Q: The target is a bacterial PaaI family thioesterase: MDKQALQAHFEQVLADAEPEFGKFFLARFYGLDIEYVGERCRVTLPIREHTLNPVGKLHGGVLATALDVSMGHLIHHVTGQGGSTVEMKIQYLRPADSGRIVCEACFLKQGRSLAFMESRATNEDGKLIAVATATWAMPKPQG

The starting design is a 67-residue minibinder: QLADLSDEQIERLLAFERKAIRAFASGESSVDGLTFTGLASSDDKDTAIAKWFVFRRALDAELAELQ

This is the structural model for those sequences.
Amino acid sequence: MDKQALQAHFEQVLADAEPEFGKFFLARFYGLDIEYVGERCRVTLPIREHTLNPVGKLHGGVLATALDVSMGHLIHHVTGQGGSTVEMKIQYLRPADSGRIVCEACFLKQGRSLAFMESRATNEDGKLIAVATATWAMPKPQG
Amino acid sequence: QLADLSDEQIERLLAFERKAIRAFASGESSVDGLTFTGLASSDDKDTAIAKWFVFRRALDAELAELQ
Repeated sequence: MDKQALQAHFEQVLADAEPEFGKFFLARFYGLDIEYVGERCRVTLPIREHTLNPVGKLHGGVLATALDVSMGHLIHHVTGQGGSTVEMKIQYLRPADSGRIVCEACFLKQGRSLAFMESRATNEDGKLIAVATATWAMPKPQG
Repeated sequence: QLADLSDEQIERLLAFERKAIRAFASGESSVDGLTFTGLASSDDKDTAIAKWFVFRRALDAELAELQ
């Protein structure tokens, strides 16, 4: 682990992070790139030394964060407000240890009070490494 | 076990899961042999969440049986 590079990264994140969509500490510390393509939210997660578990594979919790962020940001993109996760189930299908992971979220059904969503995480070879399904509490409409 | 399944088998299980979730959320009561109580337009948030938890357990049991 290059501790000097990680220290510099941490200091840059402290300087830049704001408590806002797309700018919050975890998004910046994990280097998440968030974009919207059609009716989907795409979150790209680079695999780095600080995102690895003790066996040298992408940490399942870091991947869960990227999956959750992709769904929450899609809700924010379409409503202008944040939703709340009620339940998320993740199926971890394949390990990863390098490159970038793309998490792509969509609505399975967007209801008034609840949304049912999916996010699929793929590696650079297009192989599925994880899938999340989730139930979200939708934000109240602004009047 | 997921480690013993081909990519094609995994995608079929995931497609069934998506289909079931869409059916539940649309107020249907079954999908490909799995039966449940779907959401109603009249359900308040707490009722919808309670129905979801019951549905989710039934779906997970079915997915495990299909593996």

A: All structures and outcomes here are computed predictions, not experimental measurements.

Q: The binder's loop residue Ser41 grazes target Arg112. With glutamate in place of Ser41, is predicted binding stronger or weaker?

A: Stronger, so this variant becomes the reference. Glu41 also only grazes Arg112, so the contacts don't explain the gain, though longer-range charge attraction may contribute.

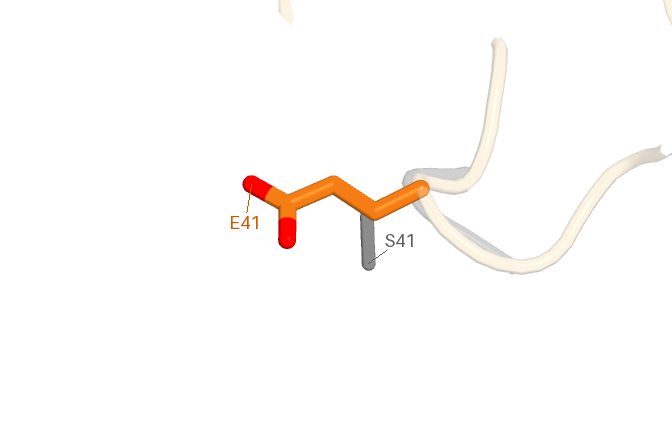
Glutamate in place of Ser41, with the old side chain gray and the new one orange; target residues, blue when drawn, are too distant here. In every panel, a dashed line is a polar contact in that particular model; the description keeps to bonds found in a majority of the models.

Q: Arg56, on the binder's second helix, hydrogen-bonds to target Thr133 but sits near the like charge of target Lys89. Is tryptophan in its place an upgrade?

A: No, a large predicted downgrade. The variant cannot be placed reliably on the target, so its contacts are unknown. A bulky ring may fit this polar site poorly.

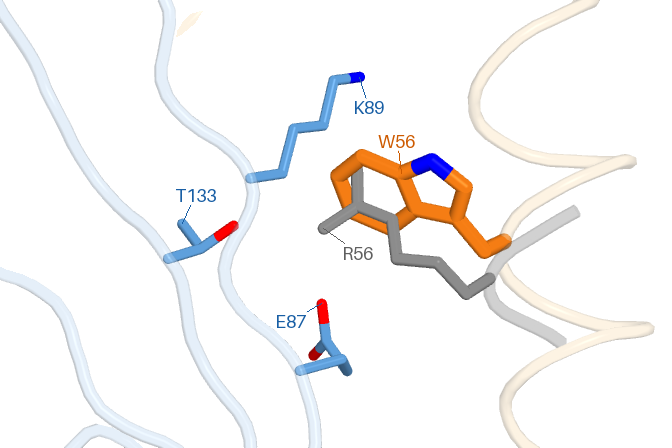
Tryptophan in place of Arg56, with target Glu87, Lys89 and Thr133.

Q: On the same helix, Asp60 rests against target Lys89 in a salt bridge. What does glutamine in its place do to the strength of the complex?

A: Weakens it, in the model. Gln60 hardly reaches Lys89, and although binder Arg56 gains a salt bridge to target Glu87, several other contacts go. The longer side chain may be a poor fit.

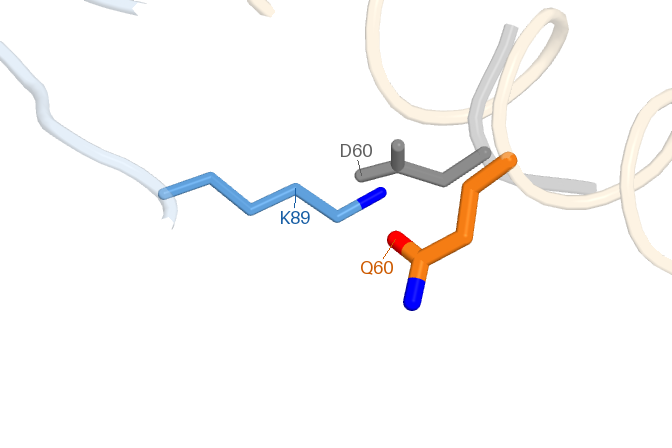
Glutamine in place of Asp60, with target Lys89.

Q: Lys45, early in the binder's second helix, leans on target Ser113. Does glutamate in its place make the binder stick better?

A: No, predicted binding is much worse, despite a new salt bridge to target Lys140. One possibility is that another negative charge is unwelcome among the binder's neighboring aspartates.

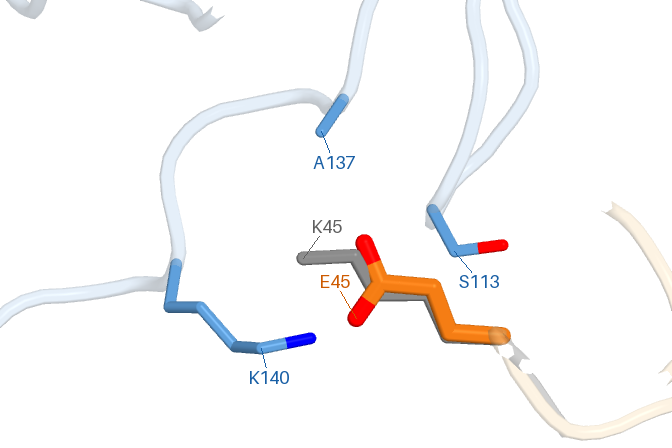
Glutamate in place of Lys45, with target Ser113, Ala137 and Lys140.

Q: Asp7, on the binder's first helix, forms a salt bridge with target Arg94. Is predicted binding stronger or weaker with valine in its place?

A: Weaker. Val7 finds no lasting partner, and binder Leu2 leaves target Gln91 and Leu93. The charge pair probably tethers this end of the helix.

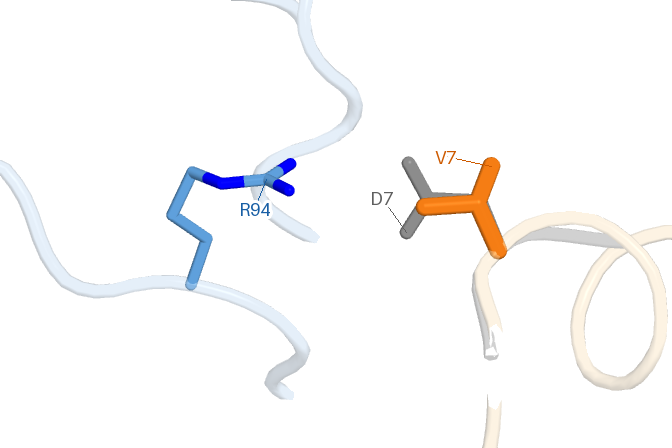
Valine in place of Asp7, with target Arg94.

Q: Is methionine in place of Glu41, the binder loop residue skimming target Arg112, an upgrade?

A: No, a predicted downgrade, so Glu41 stays. Met41 makes no consistent target contact. Glutamate's advantage over both serine and methionine suggests that negative charge helps here.

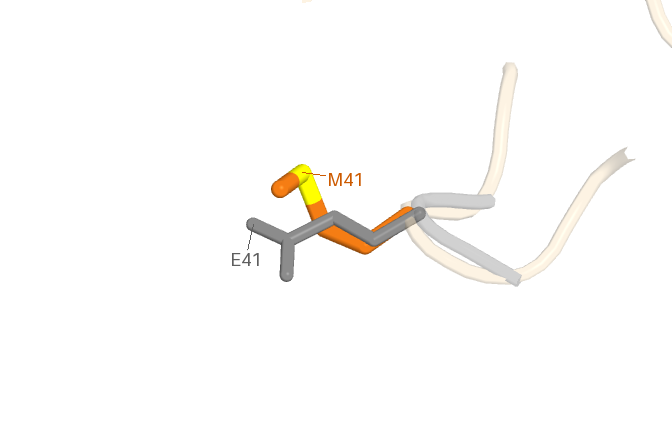
Methionine in place of Glu41, with no target residue near enough to draw.

Q: Phe24, on the binder's first helix, lies against target Phe116. How does methionine in its place affect the complex?

A: It is predicted to weaken it greatly. Met24 loses hold of Phe116, while binder Glu17 and Lys45 slip off target Thr133 and Ser113, respectively. A flexible chain apparently cannot replace the broad contact between two aromatic rings.

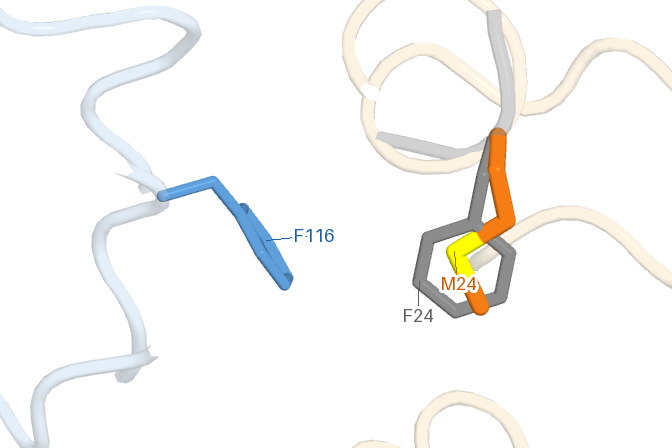
Methionine in place of Phe24, with target Phe116.

Q: Glu17, midway along that helix, rests on target Thr133. Does lysine in its place improve binding?

A: No, modelled binding is much worse. Lys17 hydrogen-bonds to target Gln91 and Thr133, but it brings positive charge near target Lys89, and repulsion may outweigh those bonds.

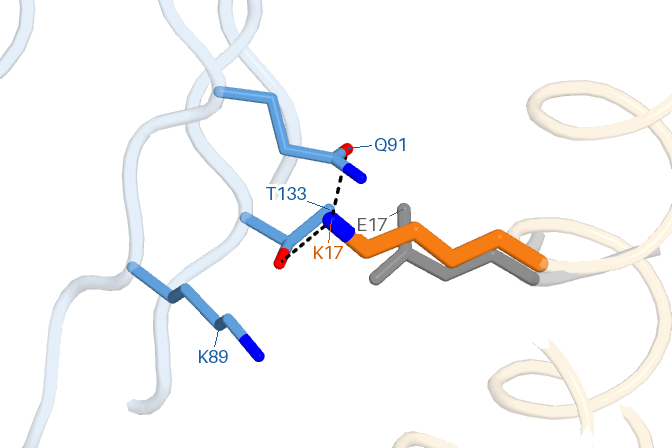
Lysine in place of Glu17, with target Lys89, Gln91 and Thr133.

Q: Back at the binder's salt bridge to target Lys89, does asparagine in place of Asp60 give stronger or weaker predicted binding?

A: Stronger, and the reference now carries Asn60 alongside Glu41. Asn60 stays against Lys89 and hydrogen-bonds to it. Binder Arg56 pairs with target Glu87 and binder Ile49 meets target Val86, but both also happen with glutamine. The likelier distinction is that asparagine drops the charge while keeping aspartate's length.

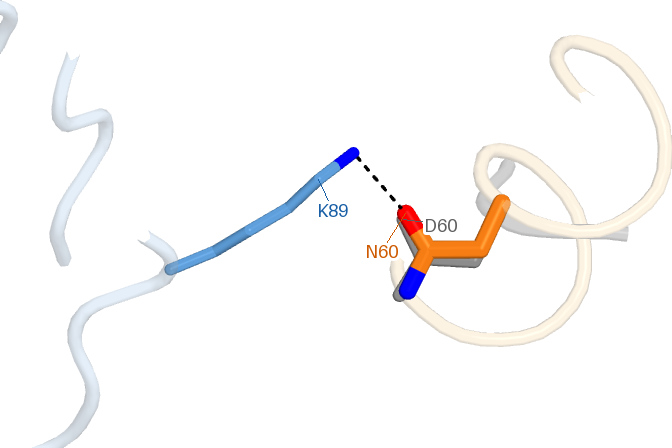
Asparagine in place of Asp60, with target Lys89.

Q: In this reference, binder Glu17 has a salt bridge to target Lys89 and a hydrogen bond to target Gln91. Is arginine in its place an upgrade?

A: No, a steep downgrade in the prediction. Arg17 keeps the hydrogen bond and touches target Thr133, but the salt bridge is gone. As with lysine, charge reversal is the likely cost.

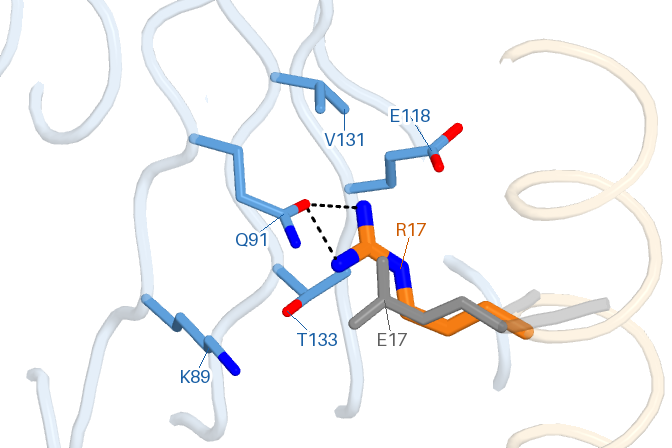
Arginine in place of Glu17, with target residues including Lys89, Gln91 and Thr133.

Q: Leu63, late in the binder's second helix, just brushes target Lys89. What does tryptophan in its place do to the complex?

A: Weakens it sharply, as modelled. Trp63 settles on target Gln91, while binder Glu17 loses its hydrogen bond there and binder Asn60 loses its packing against Lys89. The ring seems to crowd a useful polar network.

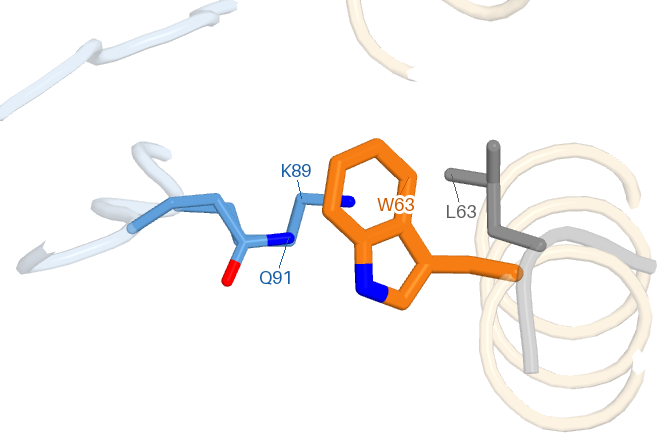
Tryptophan in place of Leu63, with target Lys89 and Gln91.

Q: Binder Lys45 now only skims target Ser113 and Ala137. Does leucine in its place make the binder hold on better?

A: No, it is expected to bind worse, although Leu45 gains contact with target Leu114. Lysine's charge may be worth more than that hydrophobic contact.

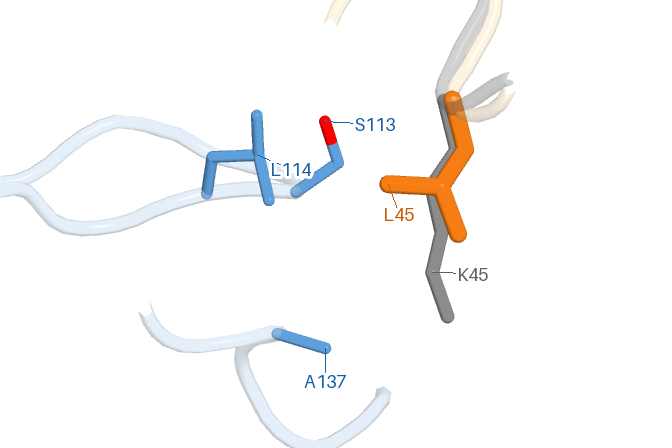
Leucine in place of Lys45, with target Ser113, Leu114 and Ala137.

Q: Take histidine in place of Glu17, the binder's partner for target Lys89 and Gln91. Stronger or weaker?

A: Much weaker, by prediction, with no trustworthy arrangement of the complex to inspect. Like lysine and arginine, histidine lacks the negative charge this position appears to need.

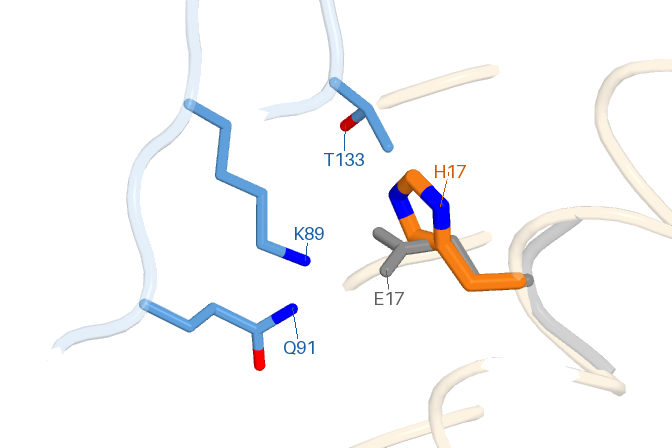
Histidine in place of Glu17, laid onto the reference's pose, with target Lys89, Gln91 and Thr133.

Q: Ala58, on the binder's second helix, has no regular contact with the target. Is leucine in its place an upgrade?

A: No, a major computed downgrade. Leu58 stays off the target too, yet binder Glu17 loses its bond to target Gln91 and binder Asn60 its packing against target Lys89. The added bulk may shift the binder's helices.

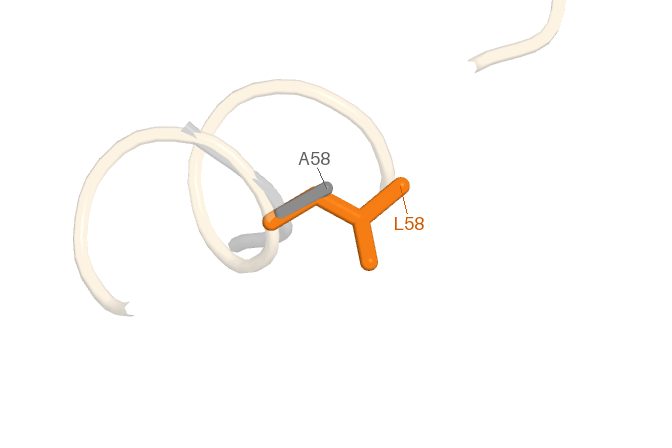
Leucine in place of Ala58, with no target residue near enough to draw.

Q: Trp52, on that helix, hydrogen-bonds to target Glu87 and Thr135 and presses against both and target Phe116. What does tyrosine in its place do to the complex?

A: The model has it greatly weakened. Tyr52 keeps Glu87 and Phe116 but loses Thr135, and binder Arg56 loses its salt bridge to Glu87. Tryptophan's double ring probably spans these strands in a way tyrosine cannot.

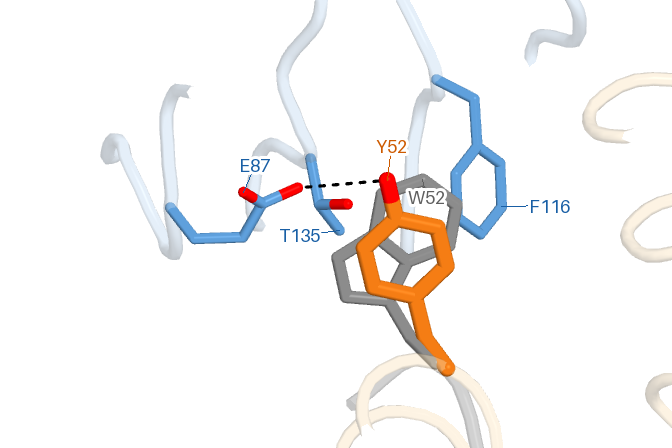
Tyrosine in place of Trp52, with target Glu87, Phe116 and Thr135.

Q: With Asn60 present and binder Lys45 only grazing target Ser113 and Ala137, does glutamate in place of Lys45 help the binder stick?

A: No, predicted binding is again much worse. Glu45 makes only glancing contacts, with no salt bridge to target Lys140. Reversing the charge costs more than removing it with leucine, which suggests an electrostatic role.

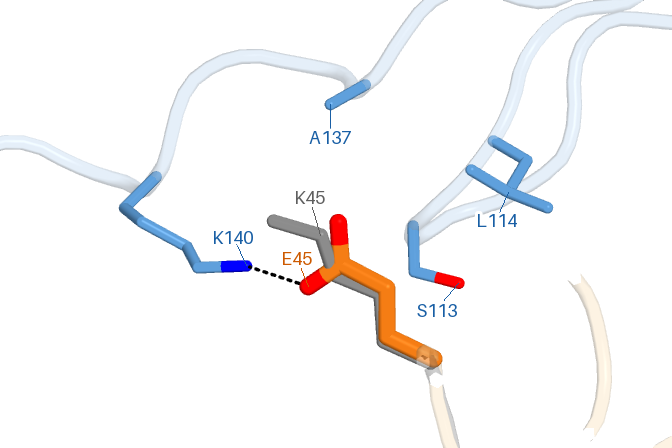
Glutamate in place of Lys45, with target Ser113, Leu114, Ala137 and Lys140.

Q: Val54, on the binder's second helix, lacks a stable target contact. Is binding stronger or weaker with glutamate in its place?

A: Neither; it is predicted to be about equal, and the reference keeps valine. Glu54 doesn't engage the target either, which may be why it is tolerated.

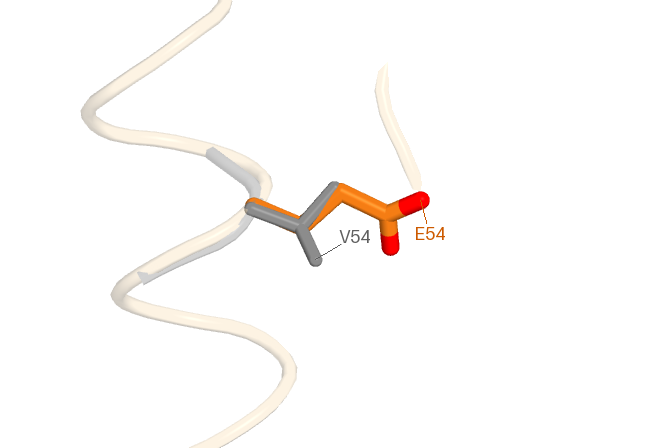
Glutamate in place of Val54, with no target residue near enough to draw.

Q: Gly38, in the binder's loop, has no persistent target partner. Is proline in its place an upgrade?

A: Yes, a predicted upgrade, and the new reference. Pro38 has no partner either, and binder Ile21 loses contact with target Phe116, so the contacts offer no explanation. Proline may stiffen the loop in a useful shape.

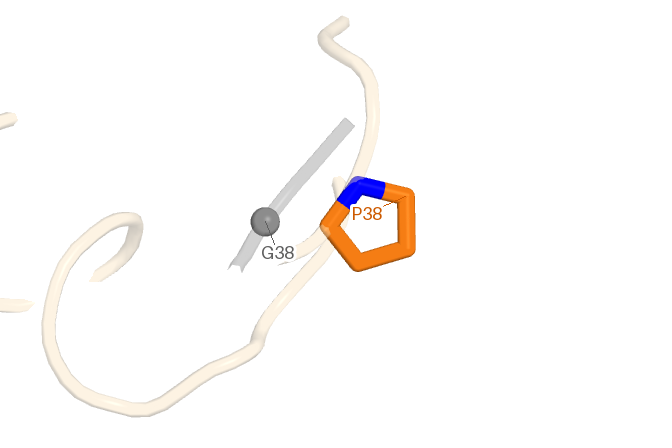
Proline in place of Gly38, with no target residue near enough to draw.

Q: Which design is best overall?

A: The one with the mutations to Pro38, Glu41 and Asn60, predicted to bind far better than the start: QLADLSDEQIERLLAFERKAIRAFASGESSVDGLTFTPLAESDDKDTAIAKWFVFRRALNAELAELQ

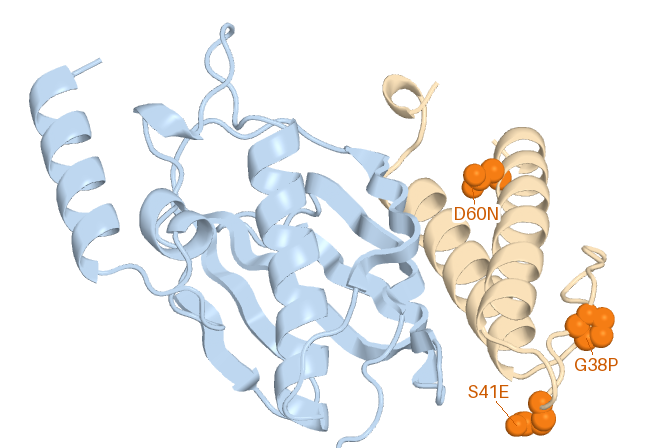
The final complex, with the target pale blue, the binder pale orange and the changed side chains as orange spheres.

Q: What does this target want from a binder?

A: The predictions favor two helices laid across the target's strands, with the binder's aromatic Phe24 and Trp52 against target Phe116, and Trp52 also bonding to target Glu87 and Thr135. Beside them lies a polar network: acidic Glu17 for target Lys89 and Gln91, Arg56 for target Glu87 and Thr133, and the short amide of Asn60 for target Lys89. The binder's Ile10, Leu14, Ile21 and Ile49 add hydrophobic contacts, though no variant tests them.

At the binder's edges, the predictions favor negative charge at positions 7 and 41, lysine at 45 and proline at 38. They disfavor positive charge at 17, negative charge at 45, smaller replacements for Phe24 or Trp52, and extra bulk at 56, 58 or 63.